# Replacements in a nanobody designed against a putative pterin-4-alpha-carbinolamine dehydratase

The target is a putative pterin-4-alpha-carbinolamine dehydratase.

Target sequence: MNRLSASERQAALRELPGWLELEEREAIGRSYQFKDFSEAFGFMTRVALAAEKADHHPEWRNVYRTVDVVLTTHDAGGVTERDVKLAKAMDAIAERCGAR

Starting nanobody, numbered sequentially rather than by an antibody scheme: EVQLVESGGGLVQPGGSLTLSCAASGFPIRFFLMAWYRQAPGKKRELVAYISISGLKLYMKSVKGRFTISRDNAKNSVYLQMNSLRAEDTAVYYCAAESVKTDEEYWGQGTLVTVSS

Folding the sequences together gives this model.
């Protein structure tokens, strides 16, 4: 599993509206806003199942209706296809949970 | 009564620096996600930088390493330090606040930044 080149990461981010880069890490991140805590927790529960199946897990934090997410691949020292794939899955799940 | 007011924009030469400020009134920013957006002439508004209530800071790639977002909840303000400015950074910059608790969302009127020789 290989760290994406700068051009590959930019191409991936063009398909991931709402995902941005962290300042001092080779990582991408996004904040999701849901209607309420129940929807935010439901999103996290569905993502947790997907992450476990993929054996790839986010660094994340929940406060009320907000979920902050950071994706990176520690073994690769940066962002890989696994991060991009999980980000896409998270966006799809979030949409079904009413994120904005 | 609720207001976000941006300030600090102006004309600056390439390579220069500016600090944008956004002062909130009518609500405490403590439970709000704060962001800076910009809109250049003829382009869509884009998210530049974001700071969560937990202090997570995110940046678009073109400003990463040059811009720094920060918040001061006691002064009810958010800032964007812009260094190494380029002509491409010319835009109207908007401050935005989004509640982590409710569906409240507030926008400022914007401050113009022009980077030109």
């Amino acid at each position: 599993m290989n760290r994406l080149s700068a051009s590959e990461r930019q191409a991936a981010l063009r398909e991931l509206p709402g995902w941005l880069e962290l300042e001092e890490r080779e990582a991408i991140g996004r904040s999701y806003q849901f209607k309420d805590f129940s929807e935010a927790f439901g999103f996290m529960t569905r993502v947790a199942l997907a992450a476990e199946k993929a054996d790839h897990h986010p660094e994340w934090r929940n406060v009320y209706r907000t979920v902050d997410v950071v994706l990176t691949t520690h073994d690769a020292g940066g962002v890989t296809e696994r991060d991009v794939k999980l980000a896409k899955a998270m966006d799809a799940i979030a949409e079904r949970c009413g994120a904005r | 009564e609720v207001q976000l007011v941006e300030s600090g924009g102006g004309l600056v030469q390439p390579g220069g620096s500016l600090t944008l400020s956004c002062a909130a009134s009518g609500f405490p920013i403590r439970f709000f996600l704060m962001a800076w957006y910009r809109q250049a002439p003829g382009k869509k508004r884009e998210l530049v930088a974001y700071i969560s209530i937990s202090g997570l800071k995110l940046y678009m790639k073109s400003v990463k390493g040059r811009f720094t977002i920060s918040r001061d909840n006691a002064k009810n303000s958010v800032y964007l330090q812009m260094n190494s400015l380029r002509a491409e950074d010319t835009a109207v910059y908007y401050c935005a606040a989004e509640s982590v608790k409710t569906d409240e969302e507030y926008w400022g009127q914007g401050t113009l930044v022009t980077v030109s020789s």

All structures and binding outcomes here are predicted, and none is measured.

(1) The first mutant changes I to N at position 53, in CDR2. Compared with the incumbent, here the starting design, its predicted binding is weaker. Binder I53 rests against target V63, whereas N53 only grazes target R61. The polar amide probably gives up a useful hydrophobic contact, and a new hydrogen bond from binder Y59 to target E23 does not make up the difference.

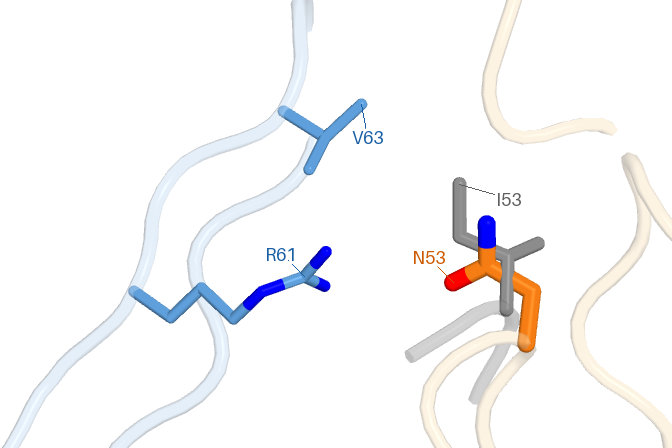
I to N at position 53, with the old side chain gray, the new one orange, and target R61 and V63 blue. Only one of the repeated predictions is pictured each time, with dashes for its possible hydrogen bonds; the text follows the consensus of the predictions, so the two can differ.

(2) If I to M at position 53 and L to H at position 58 go ahead, the incumbent is predicted to remain by far the better binder. Binder L58, also in CDR2, lies against target L20, L22 and G29, a nonpolar strand surface that may suit histidine poorly. The mutant cannot be placed reliably, and neither replacement can be blamed alone.

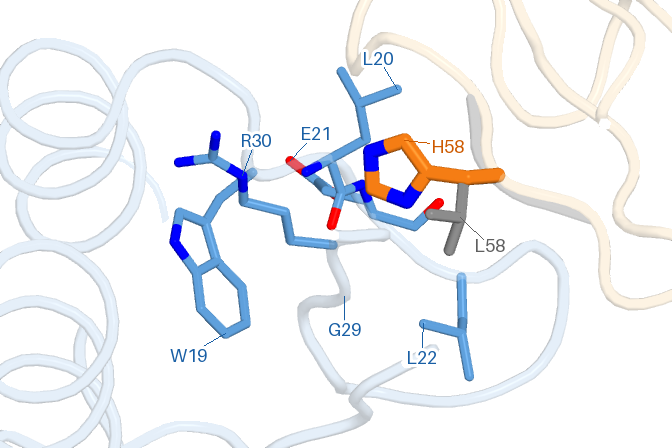
L to H at position 58, laid onto the earlier design's pose beside target L20, L22 and G29.

(3) With S to W at position 54 and Y to H at position 59 engineered into CDR2, the target is expected to find the binder an essentially unchanged partner. W54 trades serine's hydrogen bond to target R61 for broader packing across R61, V63 and D68, while binder L56 loses contact with target D68. H59 retains the backbone hydrogen bond to target E21 and the packing against E23. Gains and losses may cancel, and neither replacement is kept.

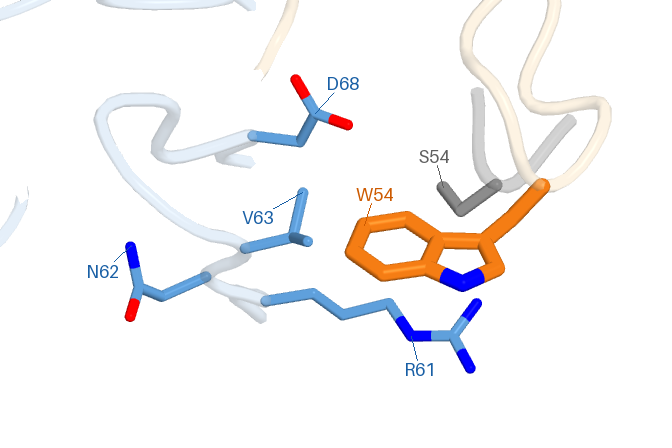
S to W at position 54, with target R61, V63 and D68.

(4) With L to W at position 33, in CDR1, the binder's modelled hold on the target loosens. L33 sits against target Q33 and T66, where the much larger indole may not fit. No dependable pose is available to confirm such crowding.

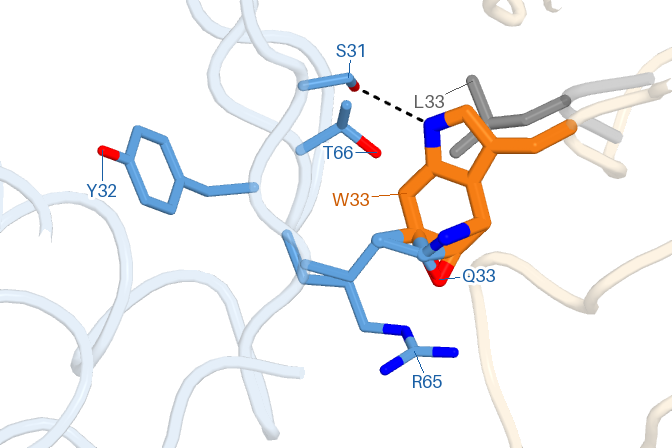
L to W at position 33, with target S31, Q33 and T66.

(5) Against the target, the mutant with I to L at position 53 is predicted to perform worse than the incumbent. Its placement is uncertain, so the fate of the contact with target V63 is unknown. Leucine matches isoleucine in size and is similarly nonpolar, which suggests that side-chain shape matters here.

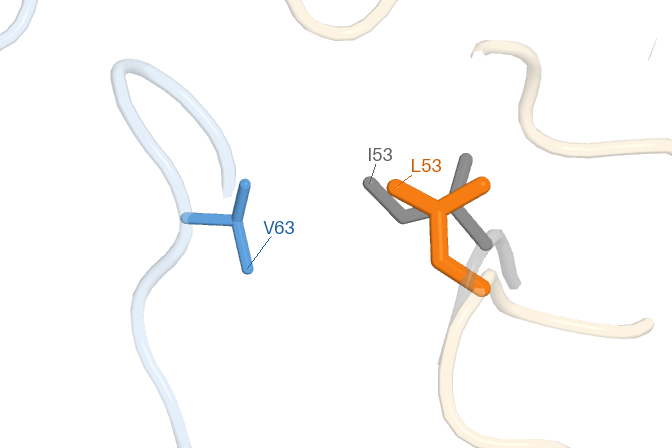
I to L at position 53, with target V63.

(6) Combining L to F at position 33 with L to W at position 58 gives far worse predicted binding than the incumbent's, with no trustworthy pose. The original leucines meet target Q33 and T66, and target L20, L22 and G29, respectively. Aromatic rings could overfill either site, but their effects are not separated.

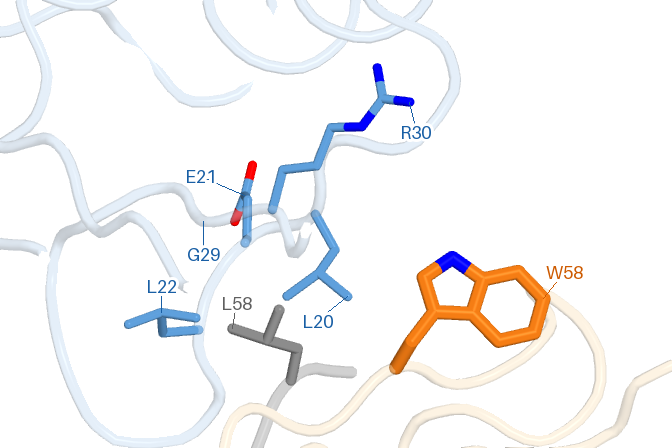
L to W at position 58, with target L20, L22, G29 and R30.

(7) Set against the incumbent, E to Y at position 98, in CDR3, is computed to be about equivalent. E98 touches target Q33 and forms salt bridges with R65 and R100, while Y98 merely brushes R100. Binder Y50 gains contact with target L20 and moves its hydrogen bond to the backbone of target S31, and binder L33 leaves target T66. The salt bridges appear either dispensable or compensated. E98 stays.

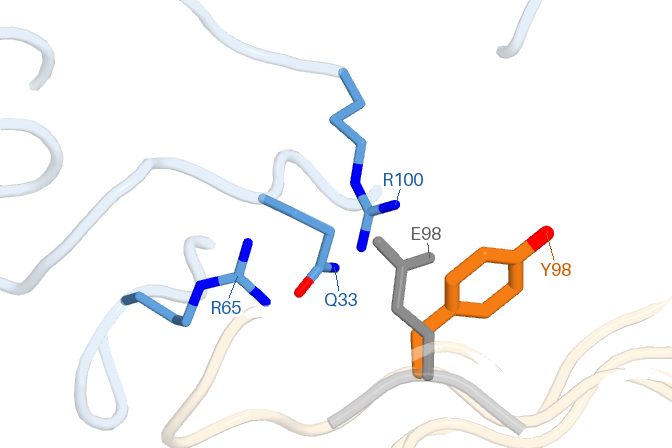
E to Y at position 98, with target Q33, R65 and R100.

(8) If D to V at position 103, in CDR3, goes ahead, the incumbent is predicted to be outperformed. Both side chains make only marginal contact with target R65, and the gain is elsewhere, in a hydrogen bond from binder Y59 to target E23. The local contacts do not explain the improvement. V103 is carried forward in the new incumbent.

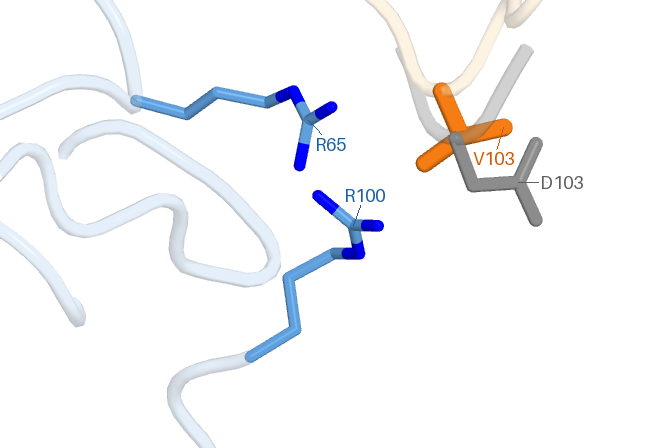
D to V at position 103, with target R65 and R100.

(9) If V to L at position 103 is engineered into this binder, the target is expected to find it a far looser partner. Valine scarcely reaches target R65, and the leucine mutant has no reliable placement. The contacts offer no reason why an added methylene costs so much in this background.

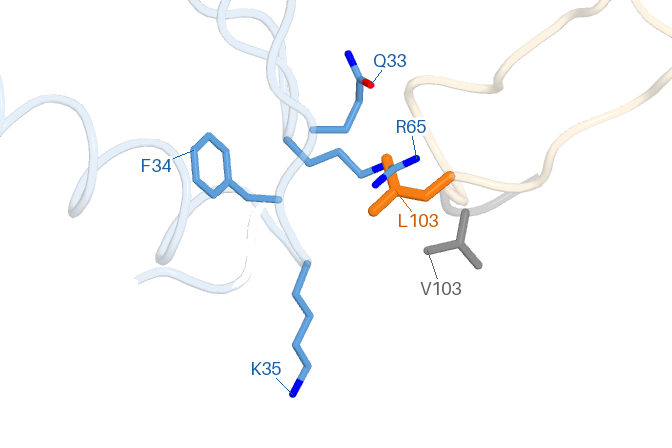
V to L at position 103, laid onto the earlier design's pose beside target Q33, F34, K35 and R65.

(10) With L to I at position 58 and S to P at position 99, the modelled hold loosens greatly and the pose becomes uncertain. Isoleucine branches closer to the backbone, which could spoil the fit against target L20, L22 and G29. Proline could distort CDR3 where the backbone of S99 hydrogen bonds to target R65. Either or both may be responsible.

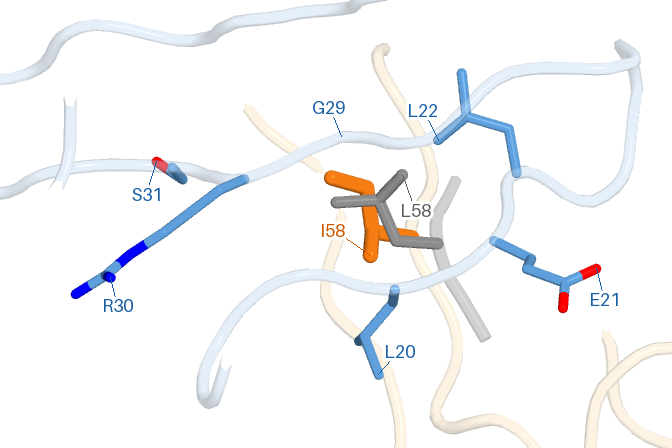
L to I at position 58, with target L20, L22 and G29.

(11) The mutant with V to E at position 100, in CDR3, is predicted to perform on par with the incumbent. A salt bridge to target R65 replaces valine's backbone hydrogen bond with R65 and its packing against T66. In CDR2, binder Y50 moves its packing from target S31 to L20 and binder S52 bonds to target D68, while binder I53 and S54 lose packing. The exchange appears roughly even, and V100 stays.

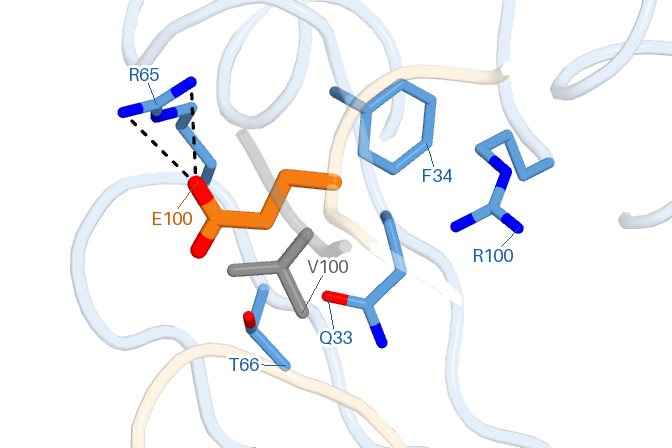
V to E at position 100, with the old binder laid onto the new pose near target R65 and T66.

(12) The mutant with L to P at position 33 fares worse than the incumbent in prediction. P33 loses target T66 and hardly reaches Q33. Binder K57 also loses its backbone hydrogen bond and salt bridge with target E23, and binder V100 its backbone bond with target R65. These scattered losses suggest that proline's constrained backbone disturbs the neighbouring loops.

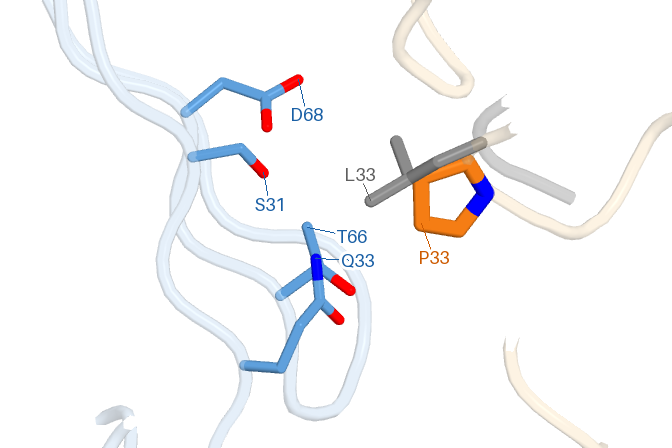
L to P at position 33, with target Q33 and T66.

(13) Compared with the incumbent, L to G at position 33 gives stronger predicted binding. Glycine gives up the packing against target Q33 and T66 and makes no consistent contact of its own, so the contacts do not account for the gain. Extra room or backbone freedom may help the surrounding loops settle, which would fit the poorer results with tryptophan and proline. G33 joins V103 in the incumbent.

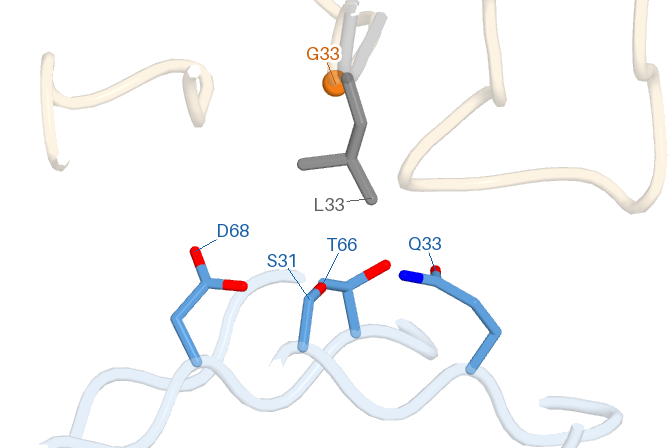
L to G at position 33, with target S31, Q33, T66 and D68.

(14) If E to D at position 98 goes ahead, the incumbent is expected to remain the better binder. The shorter acid loses the salt bridges to target R65 and R100 and only skims Q33. The binder repositions, gaining CDR2 contacts with target D68 but losing those with V63 and V70. Since tyrosine loses the same bridges without evident cost in an earlier background, the displacement may matter more than the charge pairing.

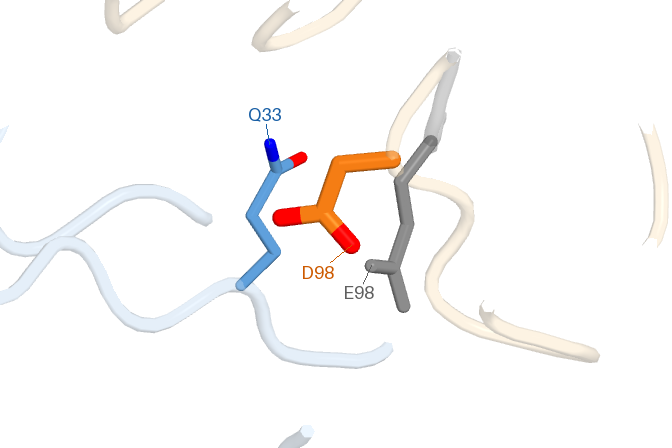
E to D at position 98, with the old binder laid onto the new pose near target Q33.

(15) With K to F at position 101 built into CDR3, the target is predicted to find the binder much the same partner. F101 keeps lysine's contact with target Y64 and adds V63, but binder V100 loses its backbone hydrogen bond with target R65. The added packing may simply offset that loss, and K101 is retained.

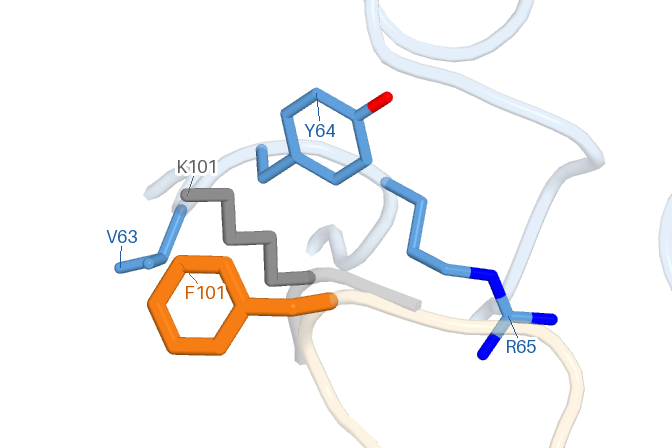
K to F at position 101, with target V63, Y64 and R65.

(16) With Y to N at position 59 and S to W at position 99, the computed hold loosens sharply. N59 preserves the backbone bond with target E21 but drops the hydrogen bond to E23. W99 loses serine's backbone bond to target R65 and just grazes R100. As the binder moves, its V100 and K101 lose their contacts with target R65, T66 and Y64. This suggests a disrupted CDR3, although neither replacement is tested alone.

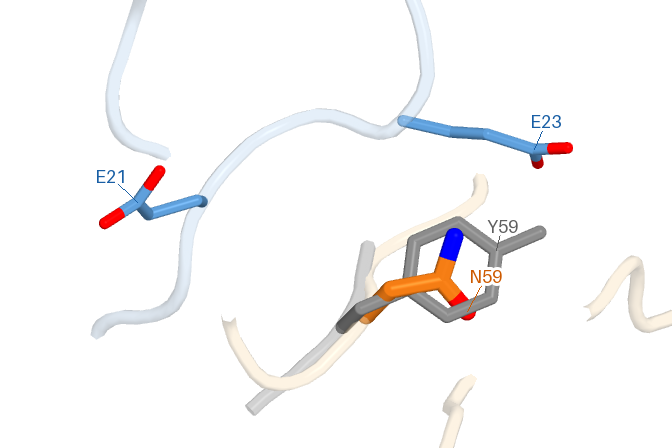
Y to N at position 59, with target E21 and E23.

(17) The mutant with I to V at position 53 and S to D at position 99 is predicted to perform worse than the incumbent. In an altered pose, V53 leaves target V63 for glancing contact with Q33 and T66, and binder L56 exchanges target L22 and V70 for D68. D99 loses the backbone bond to target R65 and finds no stable partner, despite a charge complementary to arginine. Both replacements may contribute.

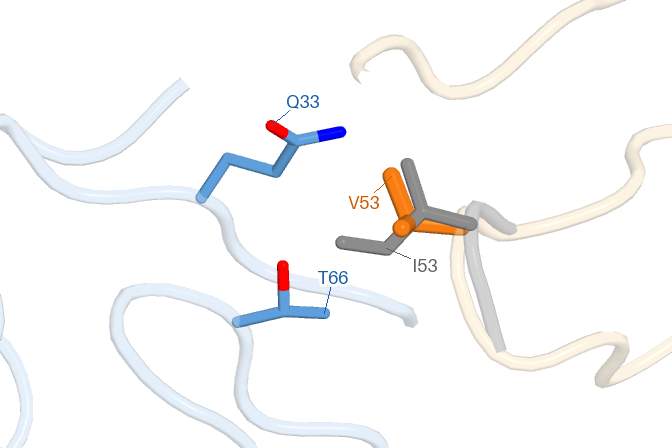
I to V at position 53, with the old binder laid onto the new pose near target Q33 and T66.

(18) Pairing S to Y at position 54 with V to L at position 103 gives better predicted binding than the incumbent's. Y54 keeps contact with target R61 and adds packing and a hydrogen bond to D68, as suits a ring bearing a hydroxyl. L103 lies against target K35 and R65, which valine hardly reaches, probably using their aliphatic stems. Given its much poorer result in mutant 9, leucine seems to depend on context, perhaps G33 or Y54. Both replacements are carried forward.

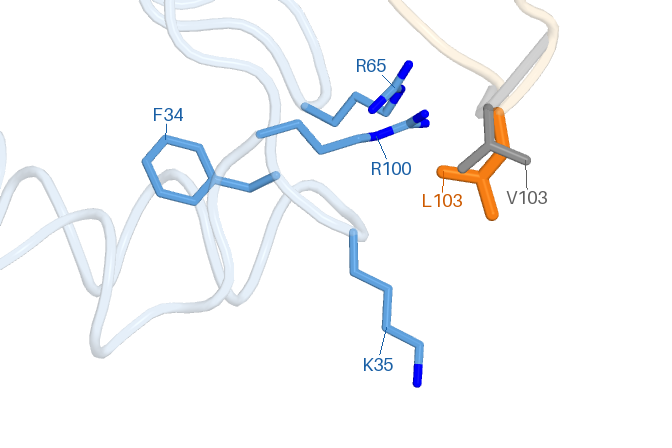
V to L at position 103, with target F34, K35, R65 and R100.

(19) Set against the incumbent, K to R at position 57, in CDR2, is predicted to be about equivalent. K57 lies against target E23 and shares a backbone hydrogen bond with it, whereas R57 only brushes target E21, L22 and E23. Binder K64 also loses its bond to the backbone of target R25. The contacts leave the lack of a penalty unexplained, and K57 stays.

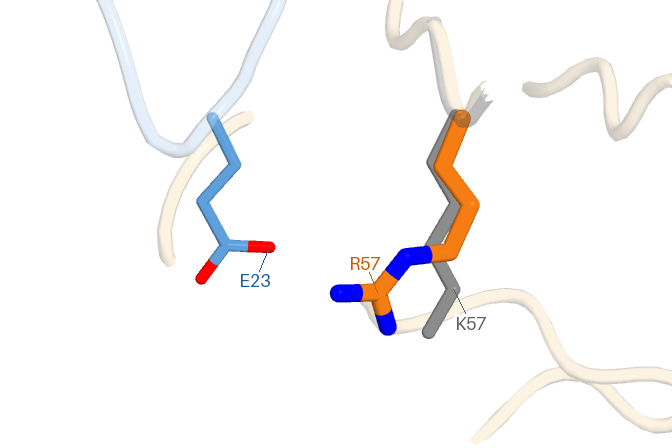
K to R at position 57, with target E23.

The best design overall is mutant 18, which is predicted to bind far better than the start and has a confidently modelled interface. It carries L to G at position 33, S to Y at position 54 and D to L at position 103.

Final sequence: EVQLVESGGGLVQPGGSLTLSCAASGFPIRFFGMAWYRQAPGKKRELVAYISIYGLKLYMKSVKGRFTISRDNAKNSVYLQMNSLRAEDTAVYYCAAESVKTLEEYWGQGTLVTVSS

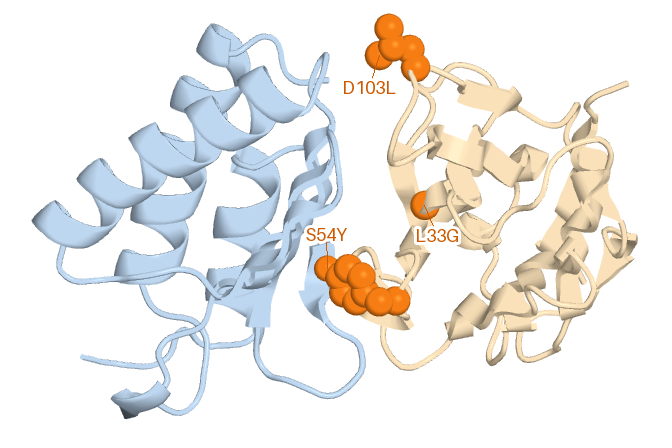
The final complex, with the target pale blue, the binder pale orange and the side chains that differ from the start as orange spheres.

The predictions favor a binder that covers the target's strands with closely fitted CDR2 side chains: isoleucine at 53 against target V63, leucine at 56 against target L22 and V70, and leucine at 58 against target L20, L22 and G29. Tyrosines at 50, 54 and 59 combine packing with hydrogen bonds to target S31, D68 and E23. The binder's backbone at 57 and 59 pairs with target E23 and E21, and its framework K61 and K64 form salt bridges with target E21.

In CDR3, the favored arrangement surrounds target R65 with backbone hydrogen bonds from binder S99, V100 and T102, while binder E98 and E105 pair with target arginines. A nonpolar residue is preferred at binder position 103, although leucine succeeds only in the design that also has G33 and Y54. At binder position 33, glycine is favored even without a steady contact.

The predictions discourage aromatic residues or proline at binder position 33, departures from isoleucine at 53, and aspartate at 98. Mutants altering binder L58 or S99 all fare worse, though each carries a second replacement. A new salt bridge or aromatic contact brings no predicted advantage here when it costs a backbone hydrogen bond with target R65.